Side-chain swaps in a minibinder for a Flavobacterium DUF4412 domain-containing protein

Target sequence: MKKITLLLAALVLSATHSYAQIKVTKIKNKDKDHYIATVIGYPVTGVYSYVNQIEPITILNPDGTGIMQNEDLVKENIIWGIECTESGVPVFKEGFNSASYSFWYKKSDTAKSKSEDENEWILQSFSIHHDKMKMFISGERVKEYIE

Starting minibinder sequence: MTKLEQRRARVAELIEEAKSLPEENQKELREILEFYAKKGVNTVMDLEQYMHDLSMFIEDARKAAAAQ

This is the structural model for those sequences.
């Protein structure tokens, strides 16, 4: 009971930090609303690189900005988040020794509002492999974590 | 569509590769296959999760063999 209370409090605080520190709007994709956050209880921010390679990379910043690099090594500025409920609870599916989340991103070209043109948001898988302490974007870009 | 077919093909390739691993790995391979058979694999994201679990399993098995 005490652990469940602390977990719920941590999730609420994390969602509050996401909303307070970055301009998080709900996003639309194909006329459906989704909610995203940058905090899910794992150290998801940082640099991901292709398996066995130094590049291409993806950089996820805590403020919901980042960089996505394609195979031509051109770096694109992005905004990103991981799907959650409206109250900020992360949404995921359990795998064999993993959890899979919905990773949303879109190219950011301006400093204006991020709530327009929901069809530009791209969905990719984000998986956490707890027994290996590895995280993947789309199965191709990997980052290791501790704990 | 084509992405769904690509992911299904990739899962099939990984399963065949995993069957070539030493006998000591085959019990865990069966557990992975049974888990996803029970869970159901219907979307691209389901297949990607399956791919990840298979790939990580194979990588660990090969690292363990190389360390011996």
């Amino acid at each position: 009971m005490k652990k469940i209370t602390l977990l719920l409090a941590a999730l609420v605080l994390s969602a509050t930090h996401s909303y307070a520190q970055i301009k998080v709007t709900k996003i639309k994709n194909k006329d459906k609303d989704h909610y995203i956050a940058t905090v899910i209880g794992y150290p998801v921010t940082g640099v991901y690189s292709y398996v066995n390679q130094i590049e291409p990379i993806t950089i996820l910043n805590p403020d919901g900005t980042g960089i996505m690099q394609n195979e031509d090594l051109v770096k694109e500025n992005i905004i990103w988040g991981i799907e959650c409920t409206e109250s900020g609870v992360p949404v995921f599916k359990e795998g064999f020794n993993s959890a899979s989340y919905s990773f949303w991103y879109k190219k950011s070209d301006t400093a204006k509002s991020k709530s327009e043109d929901e069809n530009e948001w791209i969905l990719q898988s984000f998986s956490i492999h707890h027994d290996k302490m590895k995280m993947f974007i789309s199965g191709e870009r990997v980052k290791e974590y501790i704990e | 569509m084509t992405k769904l077919e690509q992911r299904r093909a990739r899962v099939a390739e990984l399963i065949e590769e995993a069957k070539s691993l030493p006998e000591e790995n085959q019990k865990e391979l069966r557990e992975i296959l049974e888990f996803y058979a029970k869970k159901g694999v219907n979307t691209v994201m389901d297949l990607e999760q399956y791919m990840h679990d298979l790939s990580m399993f194979i990588e660990d098995a090969r690292k363990a063999a190389a360390a011996q």

The site combined a strand surface on the target, including Ser100, Ser125 and Phe136, with loops bearing Lys93, Phe96 and Lys132. Helix 2 of the 68-residue binder lay against the target's Phe96, while helix 3 crossed the strands. All structures and effects described here came from computation, not from experiment. Each variant was made from the best design so far, called the parent.

Gln49Asn, in helix 3, was predicted to improve binding greatly. Glutamine had hydrogen-bonded to the backbone of the target's Lys93 and rested on Gly95 and Ser100. Asparagine stayed on Ser100 and bonded to Ser98 instead. Elsewhere, the binder's Tyr36 gained a hydrogen bond to the target's Phe96 backbone, while the binder's His52 lost its bond to Ser127. The shorter amide may have let this particular parent settle more comfortably, and the swap was kept.

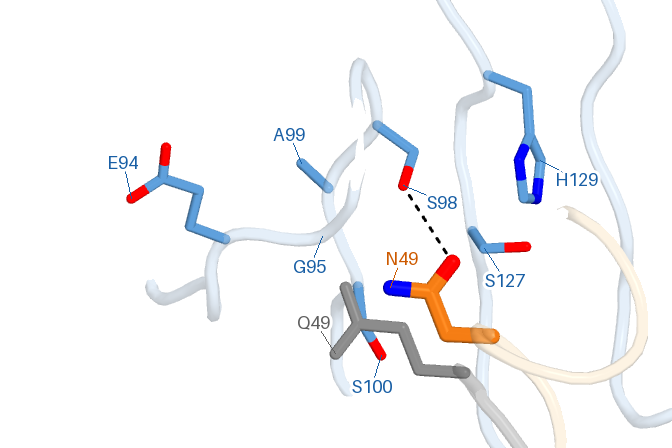
Gln49Asn near the target's Gly95, Ser98 and Ser100, with the old side chain gray, the new one orange and target residues blue. Dashes in these pictures mark polar contacts in a single prediction; the text follows the consensus of the predictions, so the two can differ.

Asp46Phe, also in helix 3, was computed to be highly unfavorable and was discarded. Aspartate had formed a salt bridge with the target's Lys93, but the variant could not be docked reliably. Either the lost charge or the bulky ring could have been responsible.

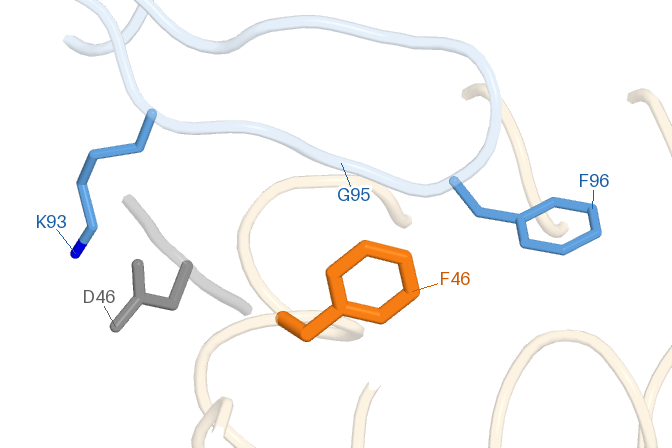
Asp46Phe near the target's Lys93 and Phe96, with the variant laid onto the parent's pose.

Together, Phe35Leu, Glu48Asn and Met51Trp were predicted to impair binding severely. In the parent, Phe35 of helix 2 covered the target's Glu94, Gly95 and Phe96. On helix 3, Glu48 hydrogen-bonded to the target's Ser125 and Met51 lay against its Gly139. The variant's placement was too uncertain to read new contacts from, and no single swap could be blamed. All were dropped.

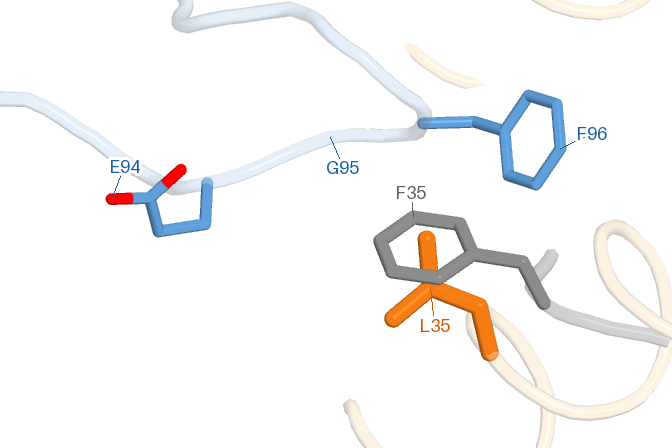
Phe35Leu beside the target's Glu94, Gly95 and Phe96.

Met45Glu was predicted to diminish binding sharply. This helix 3 methionine had nestled among the target's Ser102, Leu123 and Ser125, whereas glutamate merely grazed Lys93. The salt bridge from the binder's Arg7 to the target's Glu140 also disappeared. A carboxylate is costly to strip of water and probably could not replace nonpolar packing beside a leucine, so methionine stayed.

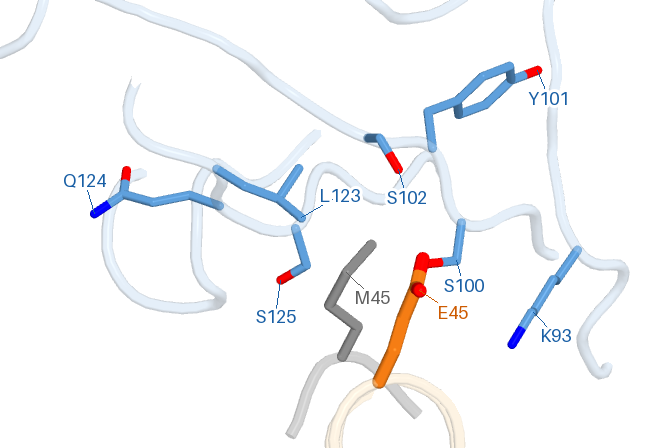
Met45Glu with the target's Lys93, Ser102, Leu123 and Ser125.

Lys39Leu, in helix 2, was predicted to be very harmful. Lysine had sat near the like charge of the target's Lys93, and leucine packed against that residue instead. Removing an apparent repulsion would ordinarily help, so the contacts did not explain the result. The parent kept its lysine.

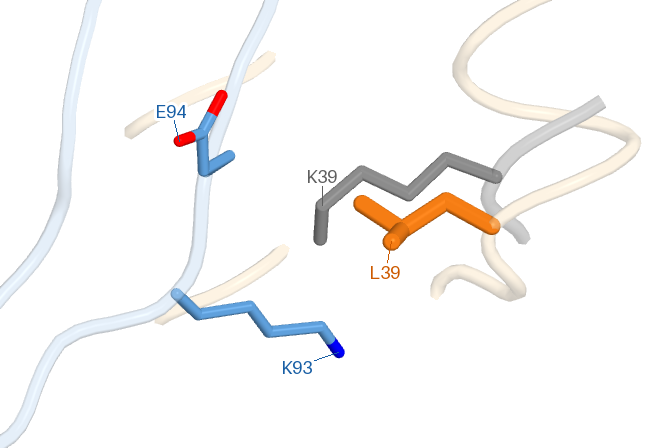
Lys39Leu beside the target's Lys93 and Glu94.

The combination of Lys3Arg, His52Ala and Ala67Gln was predicted to boost binding. In helix 1, arginine brushed the target's Ile122, Leu123 and Gln124, where lysine had made no lasting contact. In helix 3, position 67 stayed clear of the target, and Ala52 kept histidine's contact with the target's Phe136 while giving up Gly139. The binder's Met45 now reached the target's Gln124 and its Glu48 bonded to the Ser125 backbone, although the hydrogen bonds from its Tyr36 and Asn49 were lost. This variant alone could not apportion the credit, and all three swaps passed into the new parent.

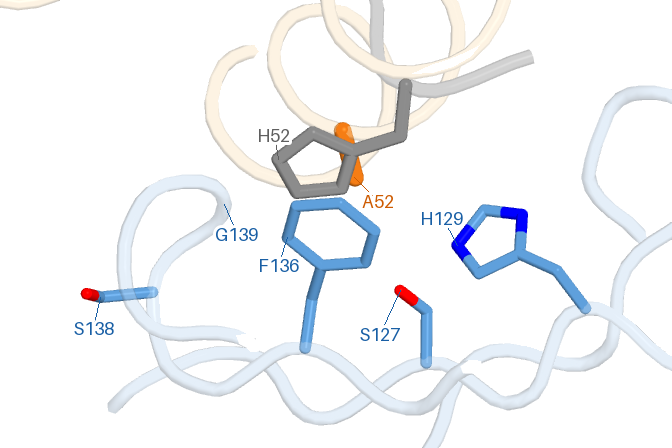
His52Ala facing the target's Ser127, Phe136 and Gly139.

Ile32Leu, in helix 2, was computed to be favorable and was carried forward. Both isomers packed against the target's Phe96, but leucine branches farther from the backbone and generally suits a helix better. A subtle adjustment of fit may have followed, since the binder's Glu28 gained a hydrogen bond to the target's Asn97. The binder's Asn49 also bonded to the target's Ser125, as Glu48 exchanged one bond to that serine for packing.

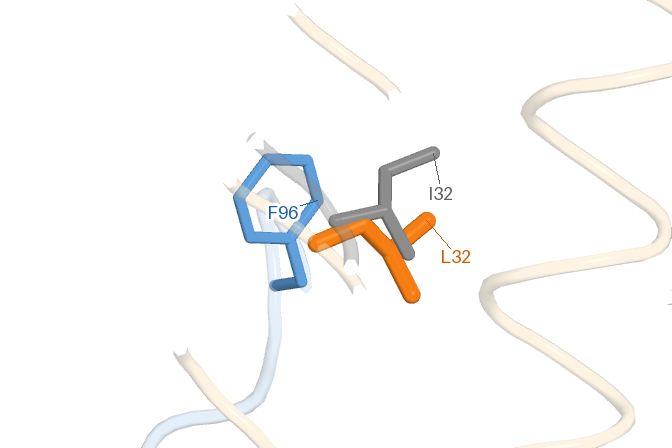
Ile32Leu against the target's Phe96.

The reversal Asn49Gln was predicted to be harmless, though no improvement. Asparagine had been bonding to the target's Ser100 and Ser125, while glutamine leaned on Ser100 and reached the Glu94 backbone. Either amide could evidently find a partner, so asparagine's earlier advantage seemed to depend on the surrounding residues. The parent retained Asn49.

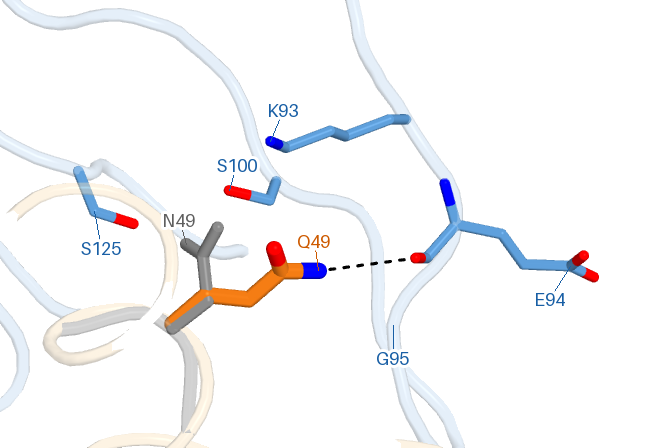
Asn49Gln among the target's Glu94, Ser100 and Ser125.

Arg3Lys was predicted to leave binding essentially unchanged. Arginine had only skimmed the target's Gln124, and lysine made no persistent contact. Arg3 stayed, but it had probably contributed little to the earlier triple swap.

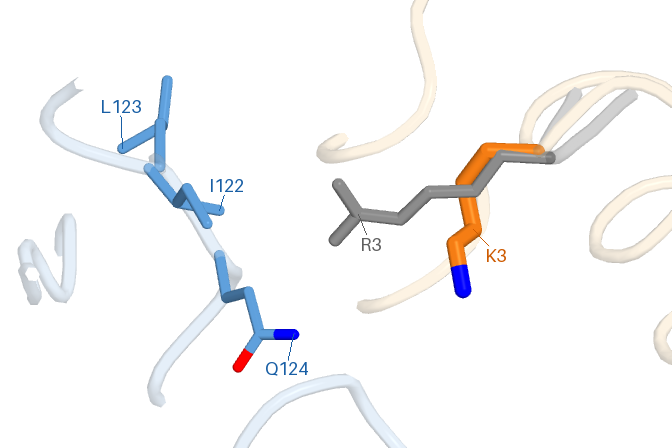
Arg3Lys near the target's Ile122, Leu123 and Gln124.

For Glu48His, the computed effect was strongly unfavorable. Histidine preserved the packing against the target's Ser125 and Ser138 but lost glutamate's hydrogen bond to the Ser125 backbone. An exposed backbone group needs a well-aimed partner, which a flexible carboxylate could probably supply more easily than a rigid ring. Glutamate was retained.

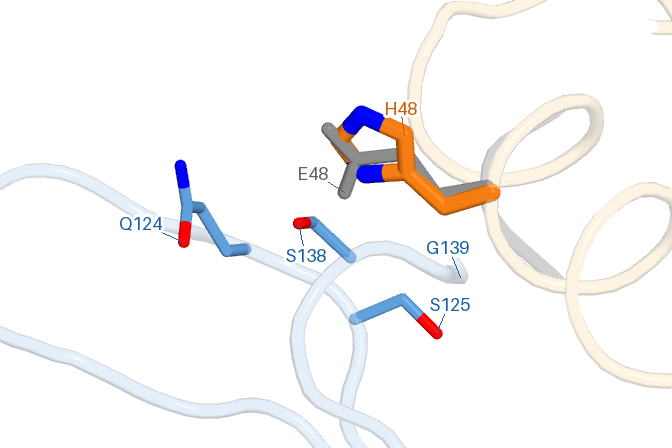
Glu48His beside the target's Ser125 and Ser138.

Ala52His was predicted to impair binding heavily and was rejected. Histidine touched more of the target than alanine had, adding Gly139 and a hydrogen bond to Ser127 to the contact with Phe136. However, the binder's Glu28, Met45 and Asn49 lost their respective contacts with the target's Asn97, Gln124 and Ser125. The ring may have propped helix 3 away from its best seat. This reversal pointed to Ala52 as the useful part of the earlier triple swap.

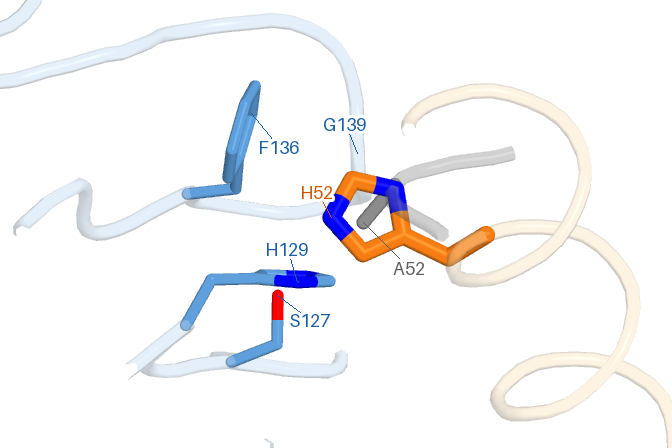
Ala52His facing the target's Ser127, Phe136 and Gly139.

Met45Ile was computed to be neutral. Isoleucine no longer reached the target's Ser102 but still covered Leu123, Gln124 and Ser125. Set beside the glutamate result, this suggested that nonpolar character mattered more here than exact shape. Methionine remained in the parent.

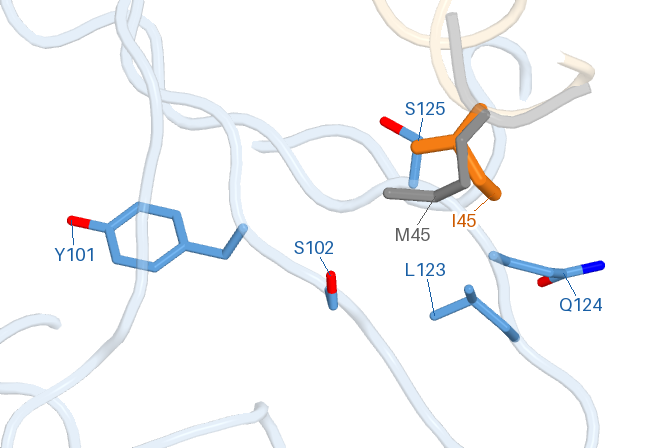
Met45Ile over the target's Leu123, Gln124 and Ser125.

Leu4Ala, Asn49Gln and Phe57Leu were jointly predicted to make little difference. Positions 4 and 57, in helices 1 and 3, had no stable contact with the target before or after. Gln49 again traded the serine hydrogen bonds for one to the target's Glu94 backbone. The binder's Glu59 exchanged its salt bridge with the target's Lys134 for a hydrogen bond to the target's Asn52, so that bridge seemed replaceable. None of the swaps was adopted.

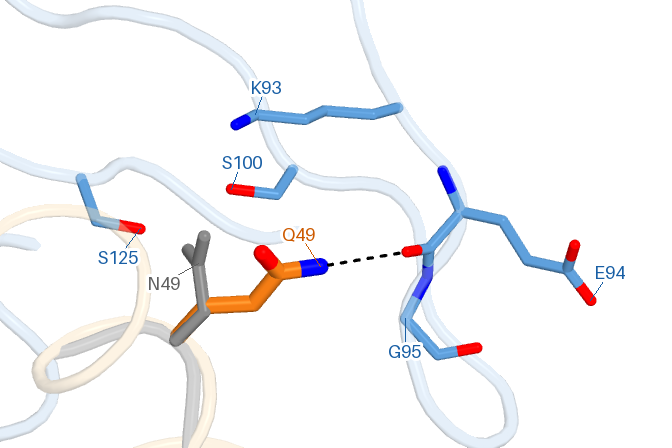
Asn49Gln with the target's Glu94, Ser100 and Ser125.

A variant carrying Glu28Gln, Glu31Trp and Asp46Asn was predicted to diminish binding greatly. Both helix 2 positions still touched the target's Phe96, but Gln28 lacked the hydrogen bond to Asn97, and Asn46 lost what had become only a faint contact with Lys93. That hydrogen bond had also vanished in harmless variants, so the contacts gave no clear explanation. The removal of three negative charges or the bulk of tryptophan may have mattered, and the set was discarded.

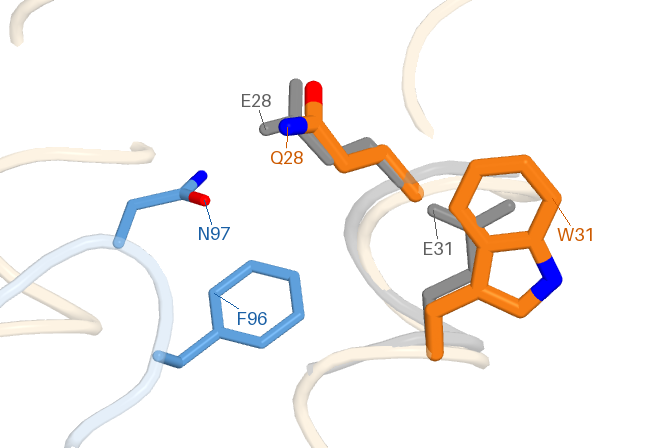
Glu28Gln and Glu31Trp beside the target's Phe96 and Asn97.

Arg7Ser, Glu31Ala and Phe35Met were together predicted to be very harmful. Serine lost the helix 1 salt bridge to the target's Glu140, alanine no longer reached Phe96, and methionine touched Phe96 without covering Glu94 and Gly95. Each swap thinned the interface, so their shares of the loss could not be separated. The parent stood.

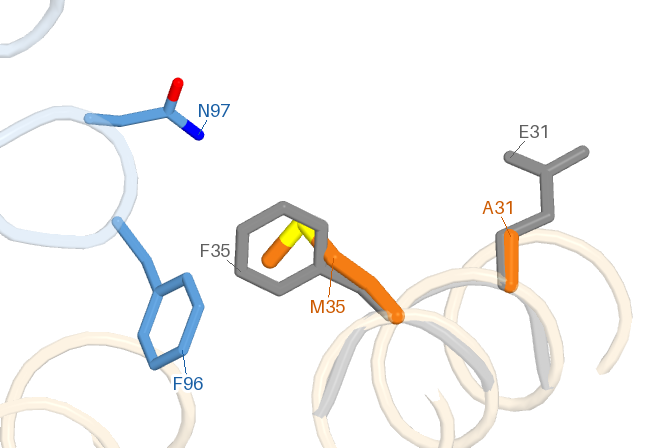
Phe35Met and Glu31Ala near the target's Phe96 and Asn97, with the parent laid onto the variant's pose.

No appreciable change in binding was predicted for Tyr50Phe. Neither ring at this helix 3 position engaged the target consistently, which presumably left the hydroxyl with no role at the interface. Tyrosine stayed.

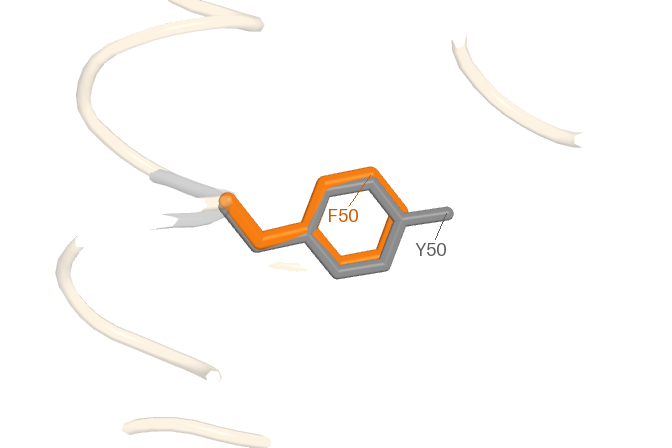
Tyr50Phe, with no target residue close enough to be drawn.

Phe35Leu on its own was predicted to impair binding. Leucine reached the target's Phe96 but left Glu94 and Gly95 uncovered, and the binder's Glu28 and Glu31 slipped off Phe96 as well. New contacts along helix 3 did not compensate. A flat aromatic ring probably lay better over the backbone that glycine leaves exposed, and Phe35 was kept.

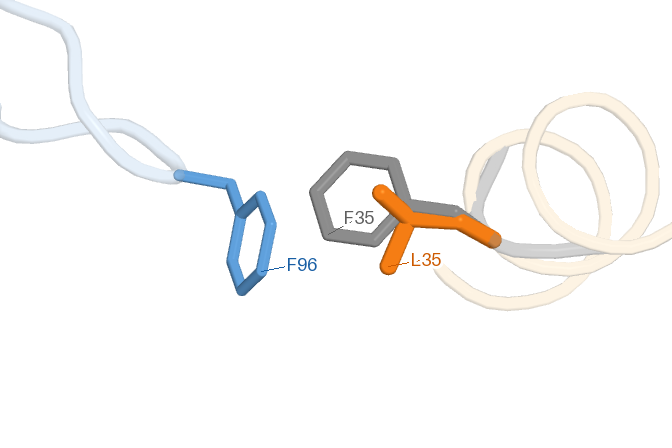
Phe35Leu against the target's Phe96, with the parent laid onto the variant's pose.

The best design overall carried Lys3Arg, Ile32Leu, Gln49Asn, His52Ala and Ala67Gln. Its interface was modelled with confidence, and it was predicted to bind far better than the starting design.

Final minibinder sequence: MTRLEQRRARVAELIEEAKSLPEENQKELRELLEFYAKKGVNTVMDLENYMADLSMFIEDARKAAAQQ

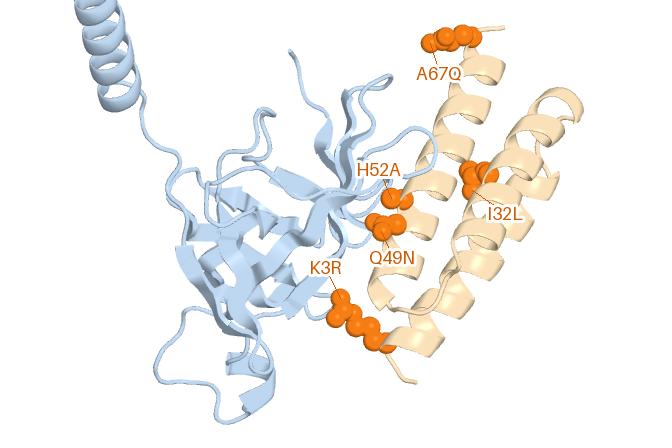
The whole final complex, with the target pale blue, the binder pale orange and the side chains that differ from the start as orange spheres.

Taken together, the predictions favored a binder whose helix 2 enclosed the target's Phe96 loop, with an aromatic ring at position 35, leucine at 32, and Glu28 and Glu31 alongside. On helix 3, they favored a nonpolar side chain at 45 over the target's Leu123, glutamate at 48 for the Ser125 backbone, and a residue as small as alanine at 52 against Phe136. An amide suited position 49, with asparagine ahead in the starting context and level with glutamine later.

The favored design also used Asp53 to bond to the target's Phe96 backbone and Ser98, and Met56 to pack on its Phe136. Salt bridges ran from the binder's Arg7, Glu59 and Asp60 to the target's Glu140, Lys134 and Lys132, respectively, although none of these binder residues was swapped alone. Binder positions 3, 4, 50 and 57 appeared tolerant of the swaps tried. The predictions argued against leucine at 35, a carboxylate at 45, phenylalanine in place of Asp46, and histidine at 48 or 52. They also favored keeping Lys39, which bonded to the target's Glu94 backbone in the final model, despite the like charge nearby.